Interviewer: The target is an HTH araC/xylS-type domain-containing protein from Actinomycetes.

Target sequence: MGHLPARRPAALDRLAERAGLSSRSLARRFTEQLGTSPGKWLLRQRLDAARVMLEQTDLPVETIATRVGLTSAVNLRRRFRAYLGTTPGAYRRTFGQP

Starting binder: PTREQREDARILKALIELSKESIEEYKRARESGRVSEEEVEELREEARFYIRLTRIQAGWVLEANGNPPELAERFERIGDDLERRLNA

This is the structural model for those sequences.
Amino acid sequence: MGHLPARRPAALDRLAERAGLSSRSLARRFTEQLGTSPGKWLLRQRLDAARVMLEQTDLPVETIATRVGLTSAVNLRRRFRAYLGTTPGAYRRTFGQP
Amino acid sequence: PTREQREDARILKALIELSKESIEEYKRARESGRVSEEEVEELREEARFYIRLTRIQAGWVLEANGNPPELAERFERIGDDLERRLNA
Repeated sequence: MGHLPARRPAALDRLAERAGLSSRSLARRFTEQLGTSPGKWLLRQRLDAARVMLEQTDLPVETIATRVGLTSAVNLRRRFRAYLGTTPGAYRRTFGQP
Repeated sequence: PTREQREDARILKALIELSKESIEEYKRARESGRVSEEEVEELREEARFYIRLTRIQAGWVLEANGNPPELAERFERIGDDLERRLNA
């Protein structure tokens, strides 16, 4: 999953232009360093933040989704399941604070 | 400095600049009352995207320079300041 489409130039295209690199060169550089695309890397960071919040707080899943920069609980559930193999609710029941 | 080191520095500078610009775009949209909540959130997400990439790129620059503590502290402060501005 990459960065959400924008109404203006994609975020990585803007970066490439500002840095004086082609978009292809920029994408290659980040892929070489991260082992994955910047968009996928960022999604994993957001999901890791959500995981920590599920463990450490009682915040509703919808609030967590907004806080970590995903648009909805539906989006968070889909991405979280793909990333961790379980739902946010199930994860919290297993690893949340008693 | 090598060509790759000069490129890394340009990328980091560009990320810091775009982080600041995107934060201001988000704040203007949020405060205008004329942009949908979905569009405001998309702008916030873009700003967070640049801030996260700034931290990644700063880490690569730091590692390439042998992880000096003073540079690490400076880069941490830059990232923290950007996050603070986004959340203000």

Designer: Every structure and effect on binding here comes from computation, not experiment.

Interviewer: The binder's W60, in helix 2, rests against target F30, Q33 and L34. What does W60→F do to binding?

Designer: It enhances predicted binding and becomes the baseline. F60 keeps target Q33 and L34 but leaves F30, and binder E7 loses its salt bridge to target R29. The smaller ring may fit better, though the contacts don't explain the gain.

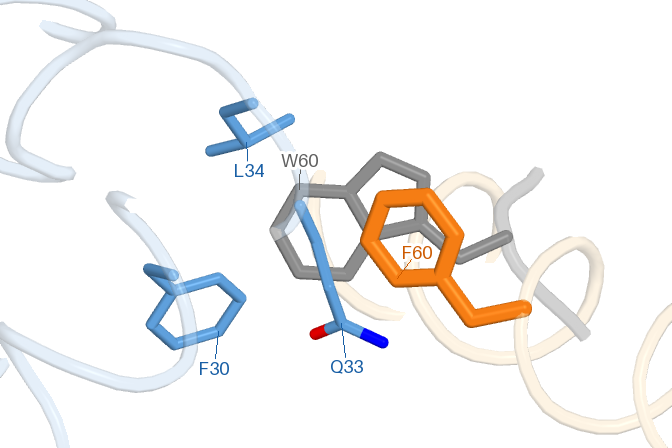
W60→F beside target F30, Q33 and L34, with the old side chain gray, the new one orange and target residues blue. Dashes in these pictures mark polar contacts in a single prediction; the description keeps to bonds found in a majority of the models.

Interviewer: E38, in helix 2, only grazes target T66. Is E38→S favourable?

Designer: It is predicted to be neutral, so the baseline stays. Serine also just brushes T66, suggesting that neither side chain contributes much.

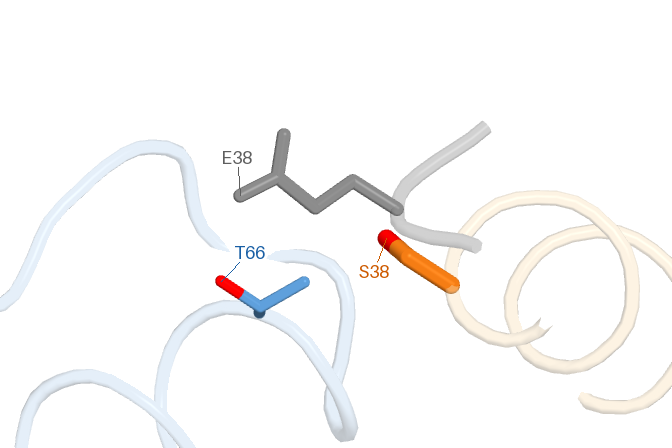
E38→S near target T66.

Interviewer: In helix 1, E21 and E25 form salt bridges with target R18 and R8, respectively. True or false: E21→L + E25→K changes binding very little.

Designer: False; predicted binding deteriorates sharply, and the binder has no reliable placement. Removing acids and adding a positive charge beside these arginines probably costs attraction, but the replacements can't be judged separately.

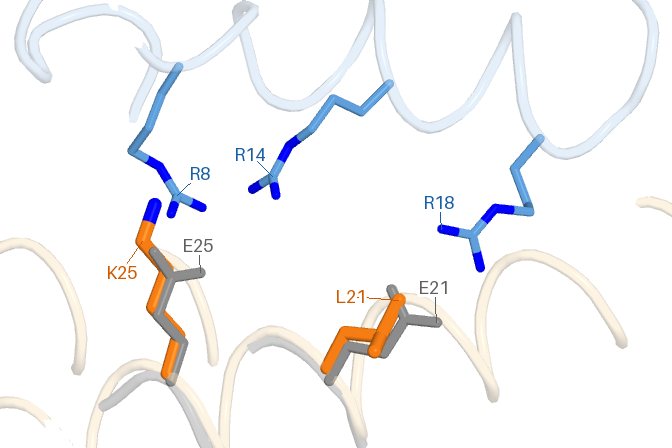
E21→L + E25→K laid onto the earlier pose, near target R8, R14 and R18.

Interviewer: D8 pairs with target R29, E45 lies against target G69, and F60 against target Q33 and L34. What does D8→N + E45→K + F60→Y do?

Designer: It impairs predicted binding, and we keep the baseline. N8 hydrogen-bonds to target R29 and Q33, Y60 adds a hydrogen bond to Q33's backbone, and K45 finds no stable partner. Making the binder more positive may suit this arginine-rich target poorly.

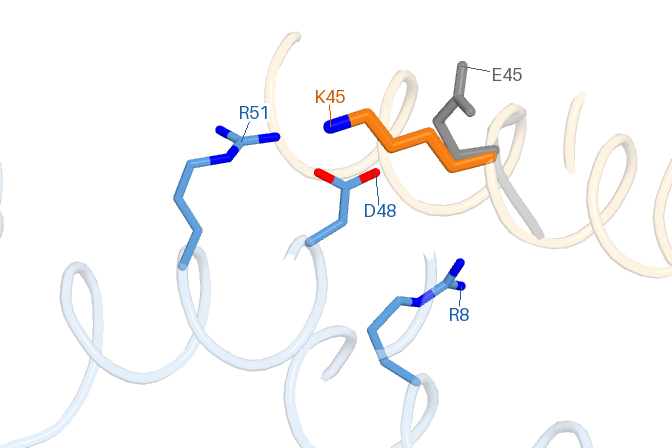
E45→K with target R8, D48 and R51, the old binder laid onto the new pose.

Interviewer: Y50, in helix 2, sits against target A11 and hydrogen-bonds to its backbone and to target R14. F60 meets target Q33 and L34. Is Y50→G + F60→M favourable?

Designer: No, the prediction is strongly unfavourable, with no dependable binding position, so it is discarded. Both rings disappear, and glycine can also loosen a helix; either could contribute.

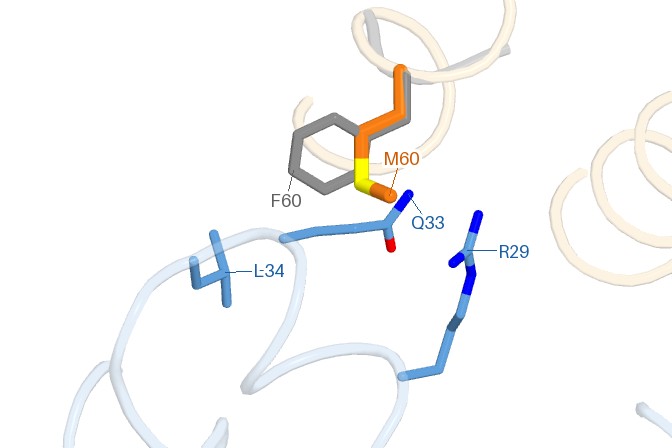
F60→M laid onto the earlier pose, near target R29, Q33 and L34.

Interviewer: E45 touches target G69, and I56 touches target W41. True or false: E45→F + I56→L changes binding very little.

Designer: True in the prediction, so the baseline stands. F45 lies against target Q45, R46 and A49, and L56 reaches both L34 and W41. The added contacts bring no clear net benefit.

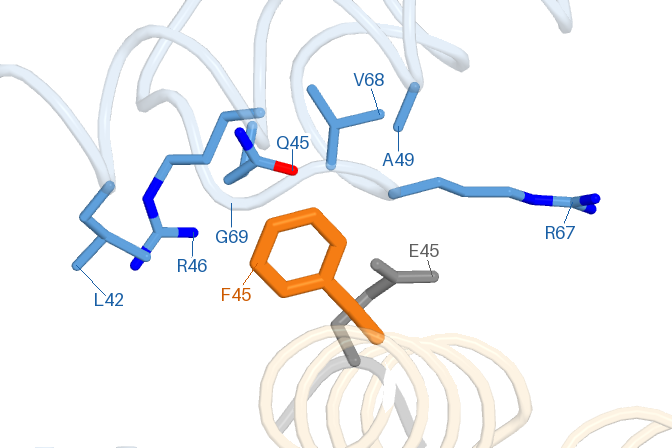
E45→F near target Q45, R46, A49 and G69.

Interviewer: Binder L15, in helix 1, meets the target's own L15, while Q57, in helix 2, skims target F30 and Q33. What does L15→V + Q57→K do?

Designer: It enhances predicted binding, and both carry forward. V15 still touches target L15. K57 leans on target F30 and hydrogen-bonds to Q33, which may outweigh sitting near positively charged R29, though valine could also contribute.

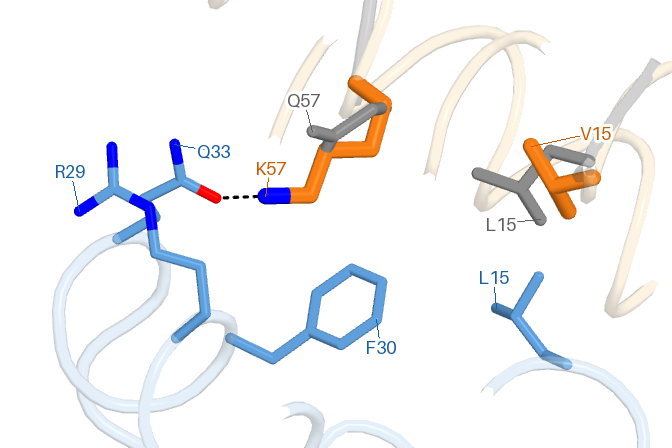
L15→V + Q57→K with target L15, R29, F30 and Q33.

Interviewer: D8 now engages target R29 and Q33, V15 touches target L15, and K57 meets target F30 and Q33. Is D8→N + V15→L + K57→G favourable?

Designer: No, it is computed to be unfavourable and is dropped. N8 only hydrogen-bonds to target R29, leucine retains the contact with target L15, and G57 has no lasting contact. Losing the salt bridge or lysine's reach could explain it.

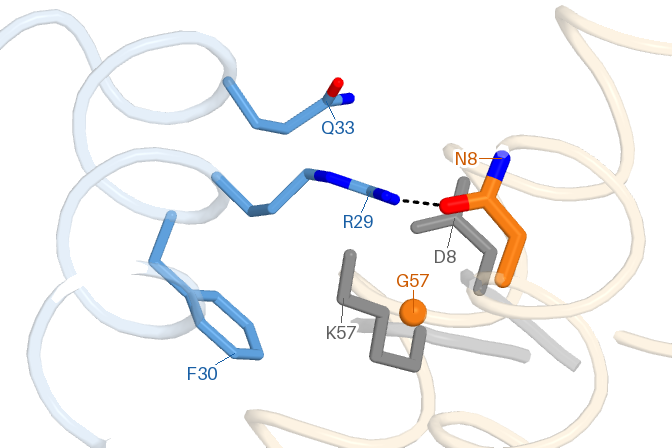
D8→N + K57→G with target R29, F30 and Q33.

Interviewer: R52, in helix 2, has no consistent target partner in this baseline. True or false: R52→K changes binding very little.

Designer: True, as modelled, so arginine stays. K52 touches target L42, but swapping one long, positive side chain for another seems to matter little here.

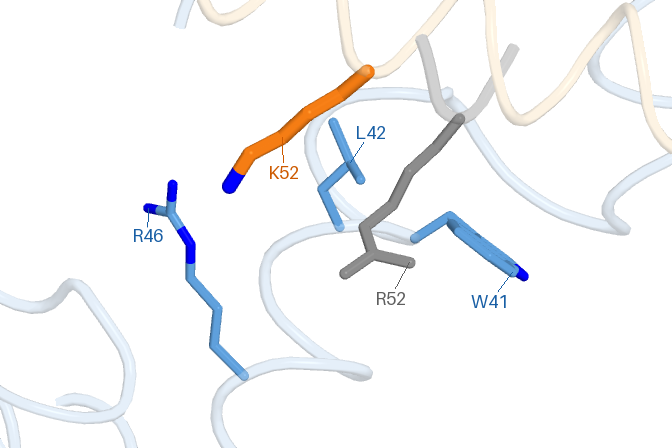
R52→K near target W41, L42 and R46.

Interviewer: Y50 rests on target A11 and hydrogen-bonds to its backbone, and F60 touches target Q33. What does Y50→L + F60→T do?

Designer: It impairs predicted binding and isn't kept. L50 still touches target A11 but cannot make that hydrogen bond, and T60 hardly reaches Q33. Either loss may matter.

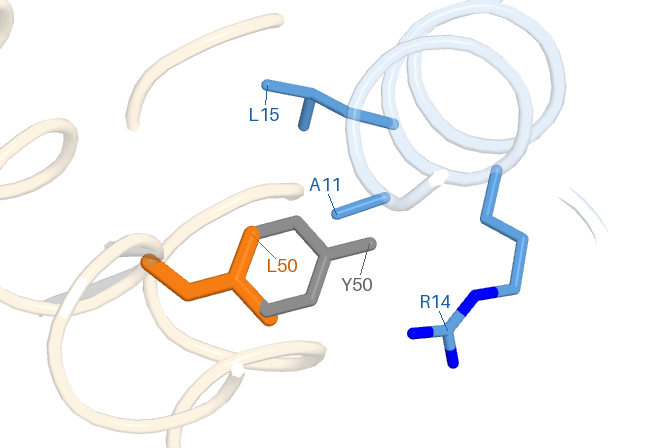
Y50→L with target A11, R14 and L15.

Interviewer: In helix 2, E38 and E42 have no stable target contacts, while F49 lies against target A11, L12 and L42. Is E38→S + E42→R + F49→L favourable?

Designer: Yes, strongly favourable in the prediction, and it becomes the baseline. The binder shifts: L49 meets target L42 and Q45, S38 grazes T63, T66 and R67, and R42 lies against R67. Binder E41 also reaches target R67, and E45 reaches target M53, although salt bridges to target R8 and R46 vanish. A smaller residue at 49 may let the helix settle differently. E38→S alone was neutral earlier, but no replacement can take sole credit.

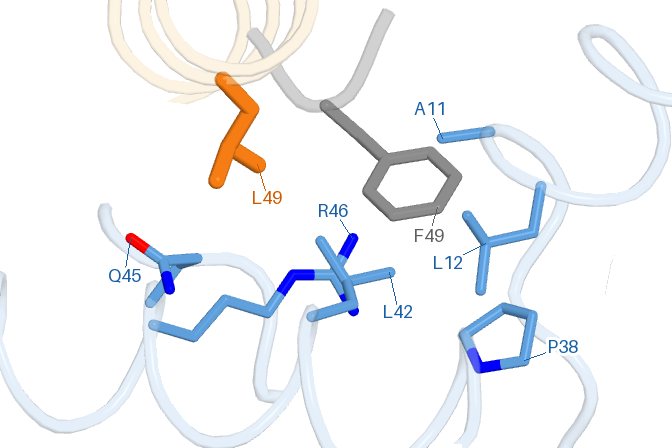
F49→L with target A11, L12, L42 and Q45.

Interviewer: Y50 engages target A11 and R14, I56 touches target L34 and W41, and F60 touches target Q33 and L34. True or false: Y50→F + I56→P + F60→W changes binding very little.

Designer: False; predicted binding deteriorates, and the baseline holds. F50 stays on target A11 without the hydrogen bonds, P56 loses steady contact, and W60 adds target F30. The missing hydroxyl, proline's strain on a helix and the return to tryptophan are all plausible causes.

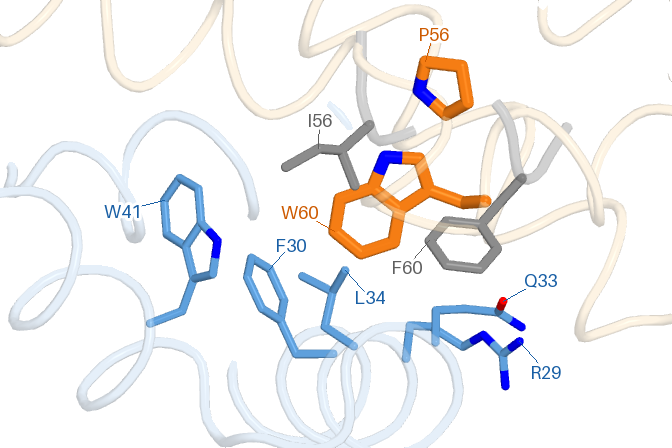
I56→P + F60→W with target F30, Q33, L34 and W41.

Interviewer: E17, in helix 1, forms a salt bridge with target R18, and I56 touches target L34 and W41. What does E17→N + I56→T do?

Designer: It impairs predicted binding, so neither is retained. N17 has no steady partner, and T56 keeps only target W41. Losing a charge pair and some hydrophobic coverage probably both count.

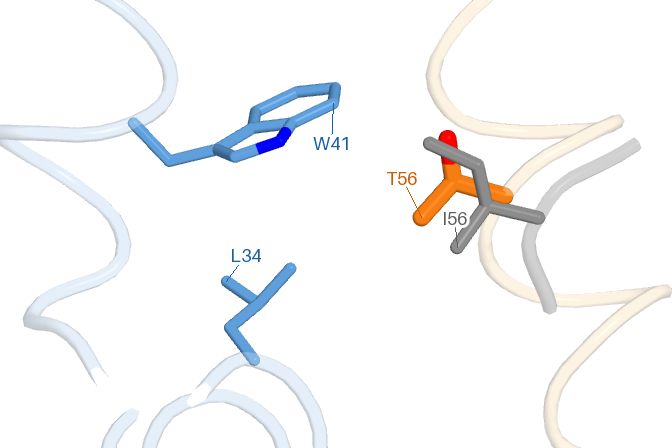
I56→T with target L34 and W41.

Interviewer: Is Y50→D favourable on its own, given tyrosine's packing against target A11 and hydrogen bonds to A11 and R14?

Designer: No, it is predicted to be unfavourable, and tyrosine stays. D50 makes no lasting contact, and binder E46 loses its salt bridge to target R14. Aspartate is probably too short to replace the ring and hydroxyl, even with an arginine nearby.

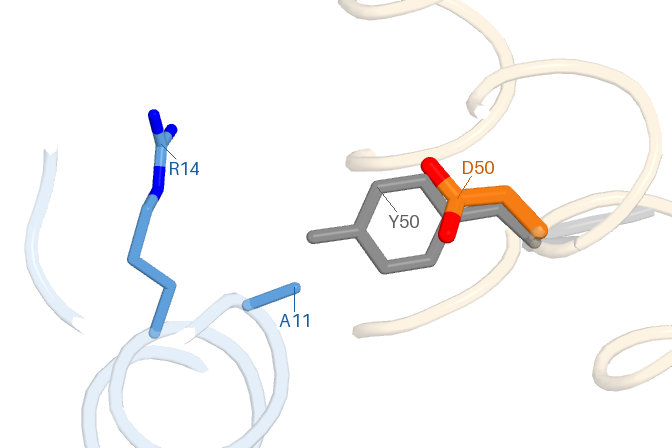
Y50→D with target A11 and R14.

Interviewer: L18, in helix 1, lies against target R14, L15 and R18. S38 brushes target T63, T66 and R67, and L49 meets target L42 and Q45. True or false: L18→V + S38→R + L49→I changes binding very little.

Designer: True by prediction, so nothing carries forward. V18 loses target L15, R38 hydrogen-bonds to T63, and I49 adds W41. These positions may be tolerant, or gains and losses may cancel.

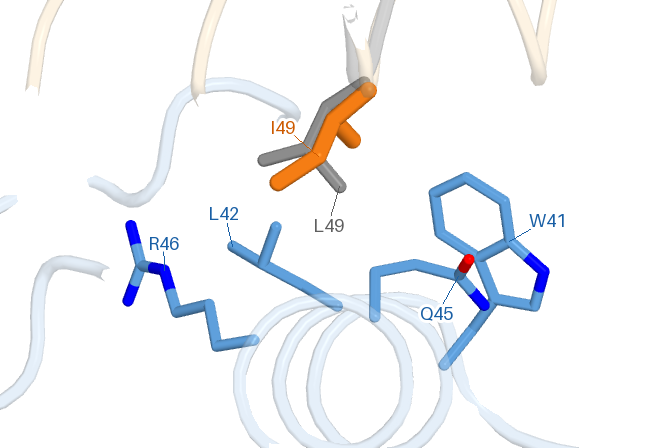
L49→I with target W41, L42, Q45 and R46.

Interviewer: R10, in helix 1, hydrogen-bonds to the backbone of target A19 and G20. E41 touches target R67, and Y50 engages target A11 and R14. What does R10→I + E41→P + Y50→H do?

Designer: It greatly impairs predicted binding and is set aside. I10, P41 and H50 still touch target A19, R67 and A11, respectively, but the hydrogen bonds from 10 and 50 are gone. That loss, perhaps with proline distorting helix 2, could explain the drop.

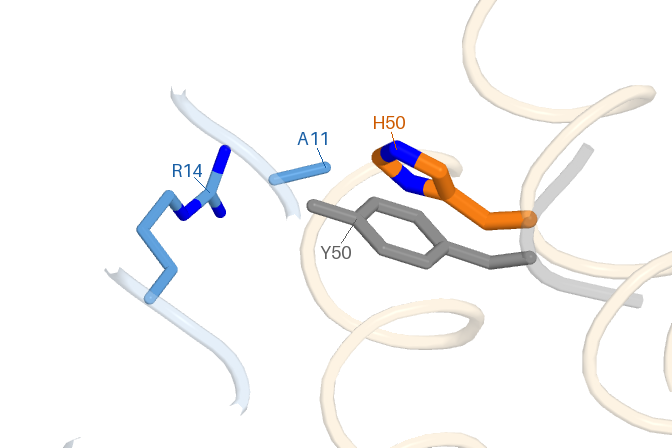
Y50→H with target A11 and R14.

Interviewer: E17 pairs with target R18, and F60 touches target Q33 and L34. Is E17→A + F60→W favourable?

Designer: No, the modelled effect is strongly unfavourable. A17 scarcely reaches target R18, W60 keeps only Q33, and binder Y50 loses its hydrogen bond to target R14. The lost salt bridge and bulkier ring may both hurt.

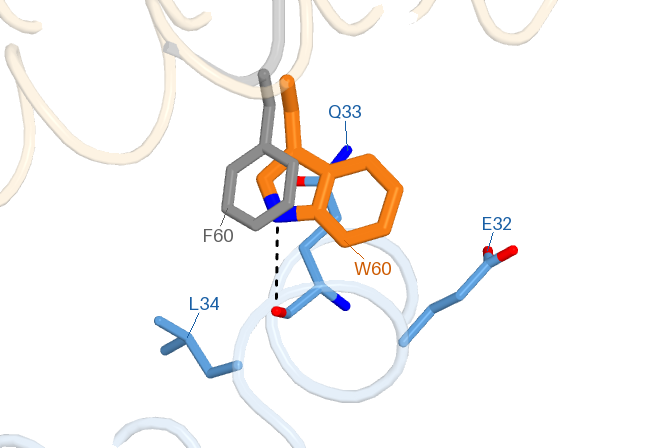
F60→W with target E32, Q33 and L34.

Interviewer: Which design comes out best overall?

Designer: The one carrying L15→V + E38→S + E42→R + F49→L + Q57→K + W60→F. It is predicted to bind far better than the start, with a confidently modelled interface.

Final binder: PTREQREDARILKAVIELSKESIEEYKRARESGRVSESEVERLREEARLYIRLTRIKAGFVLEANGNPPELAERFERIGDDLERRLNA

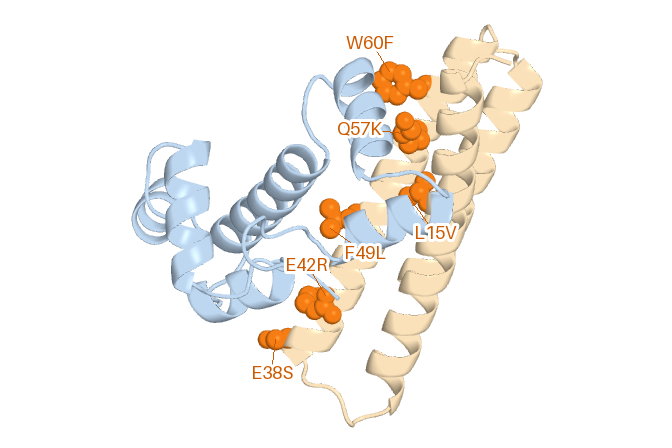
The final complex, with the target pale blue, the binder pale orange and side chains that differ from the start as orange spheres.

Interviewer: What does this target want from a binder?

Designer: The predictions favour acids facing its arginines: binder D8 at target R29, E17 and E21 at R18, and E46 at R14. They also favour hydrogen bonds from binder R10 to the backbone of target A19 and G20, and from K57 to Q33.

Hydrophobic side chains carry much of the rest: binder I11 and L18 around target L15, leucine or perhaps isoleucine at 49 against L42, L53 against F30 and W41, and isoleucine or perhaps leucine at 56 against L34 and W41. Single replacements support phenylalanine over tryptophan at 60, and tyrosine over aspartate at 50; every variant lacking Y50 fares worse. Positions 38 and 52 look more tolerant.

The predictions argue against removing the helix 1 acids, losing the rings at 50 and 60, or putting glycine or proline in helix 2, though most of that evidence comes from combined replacements.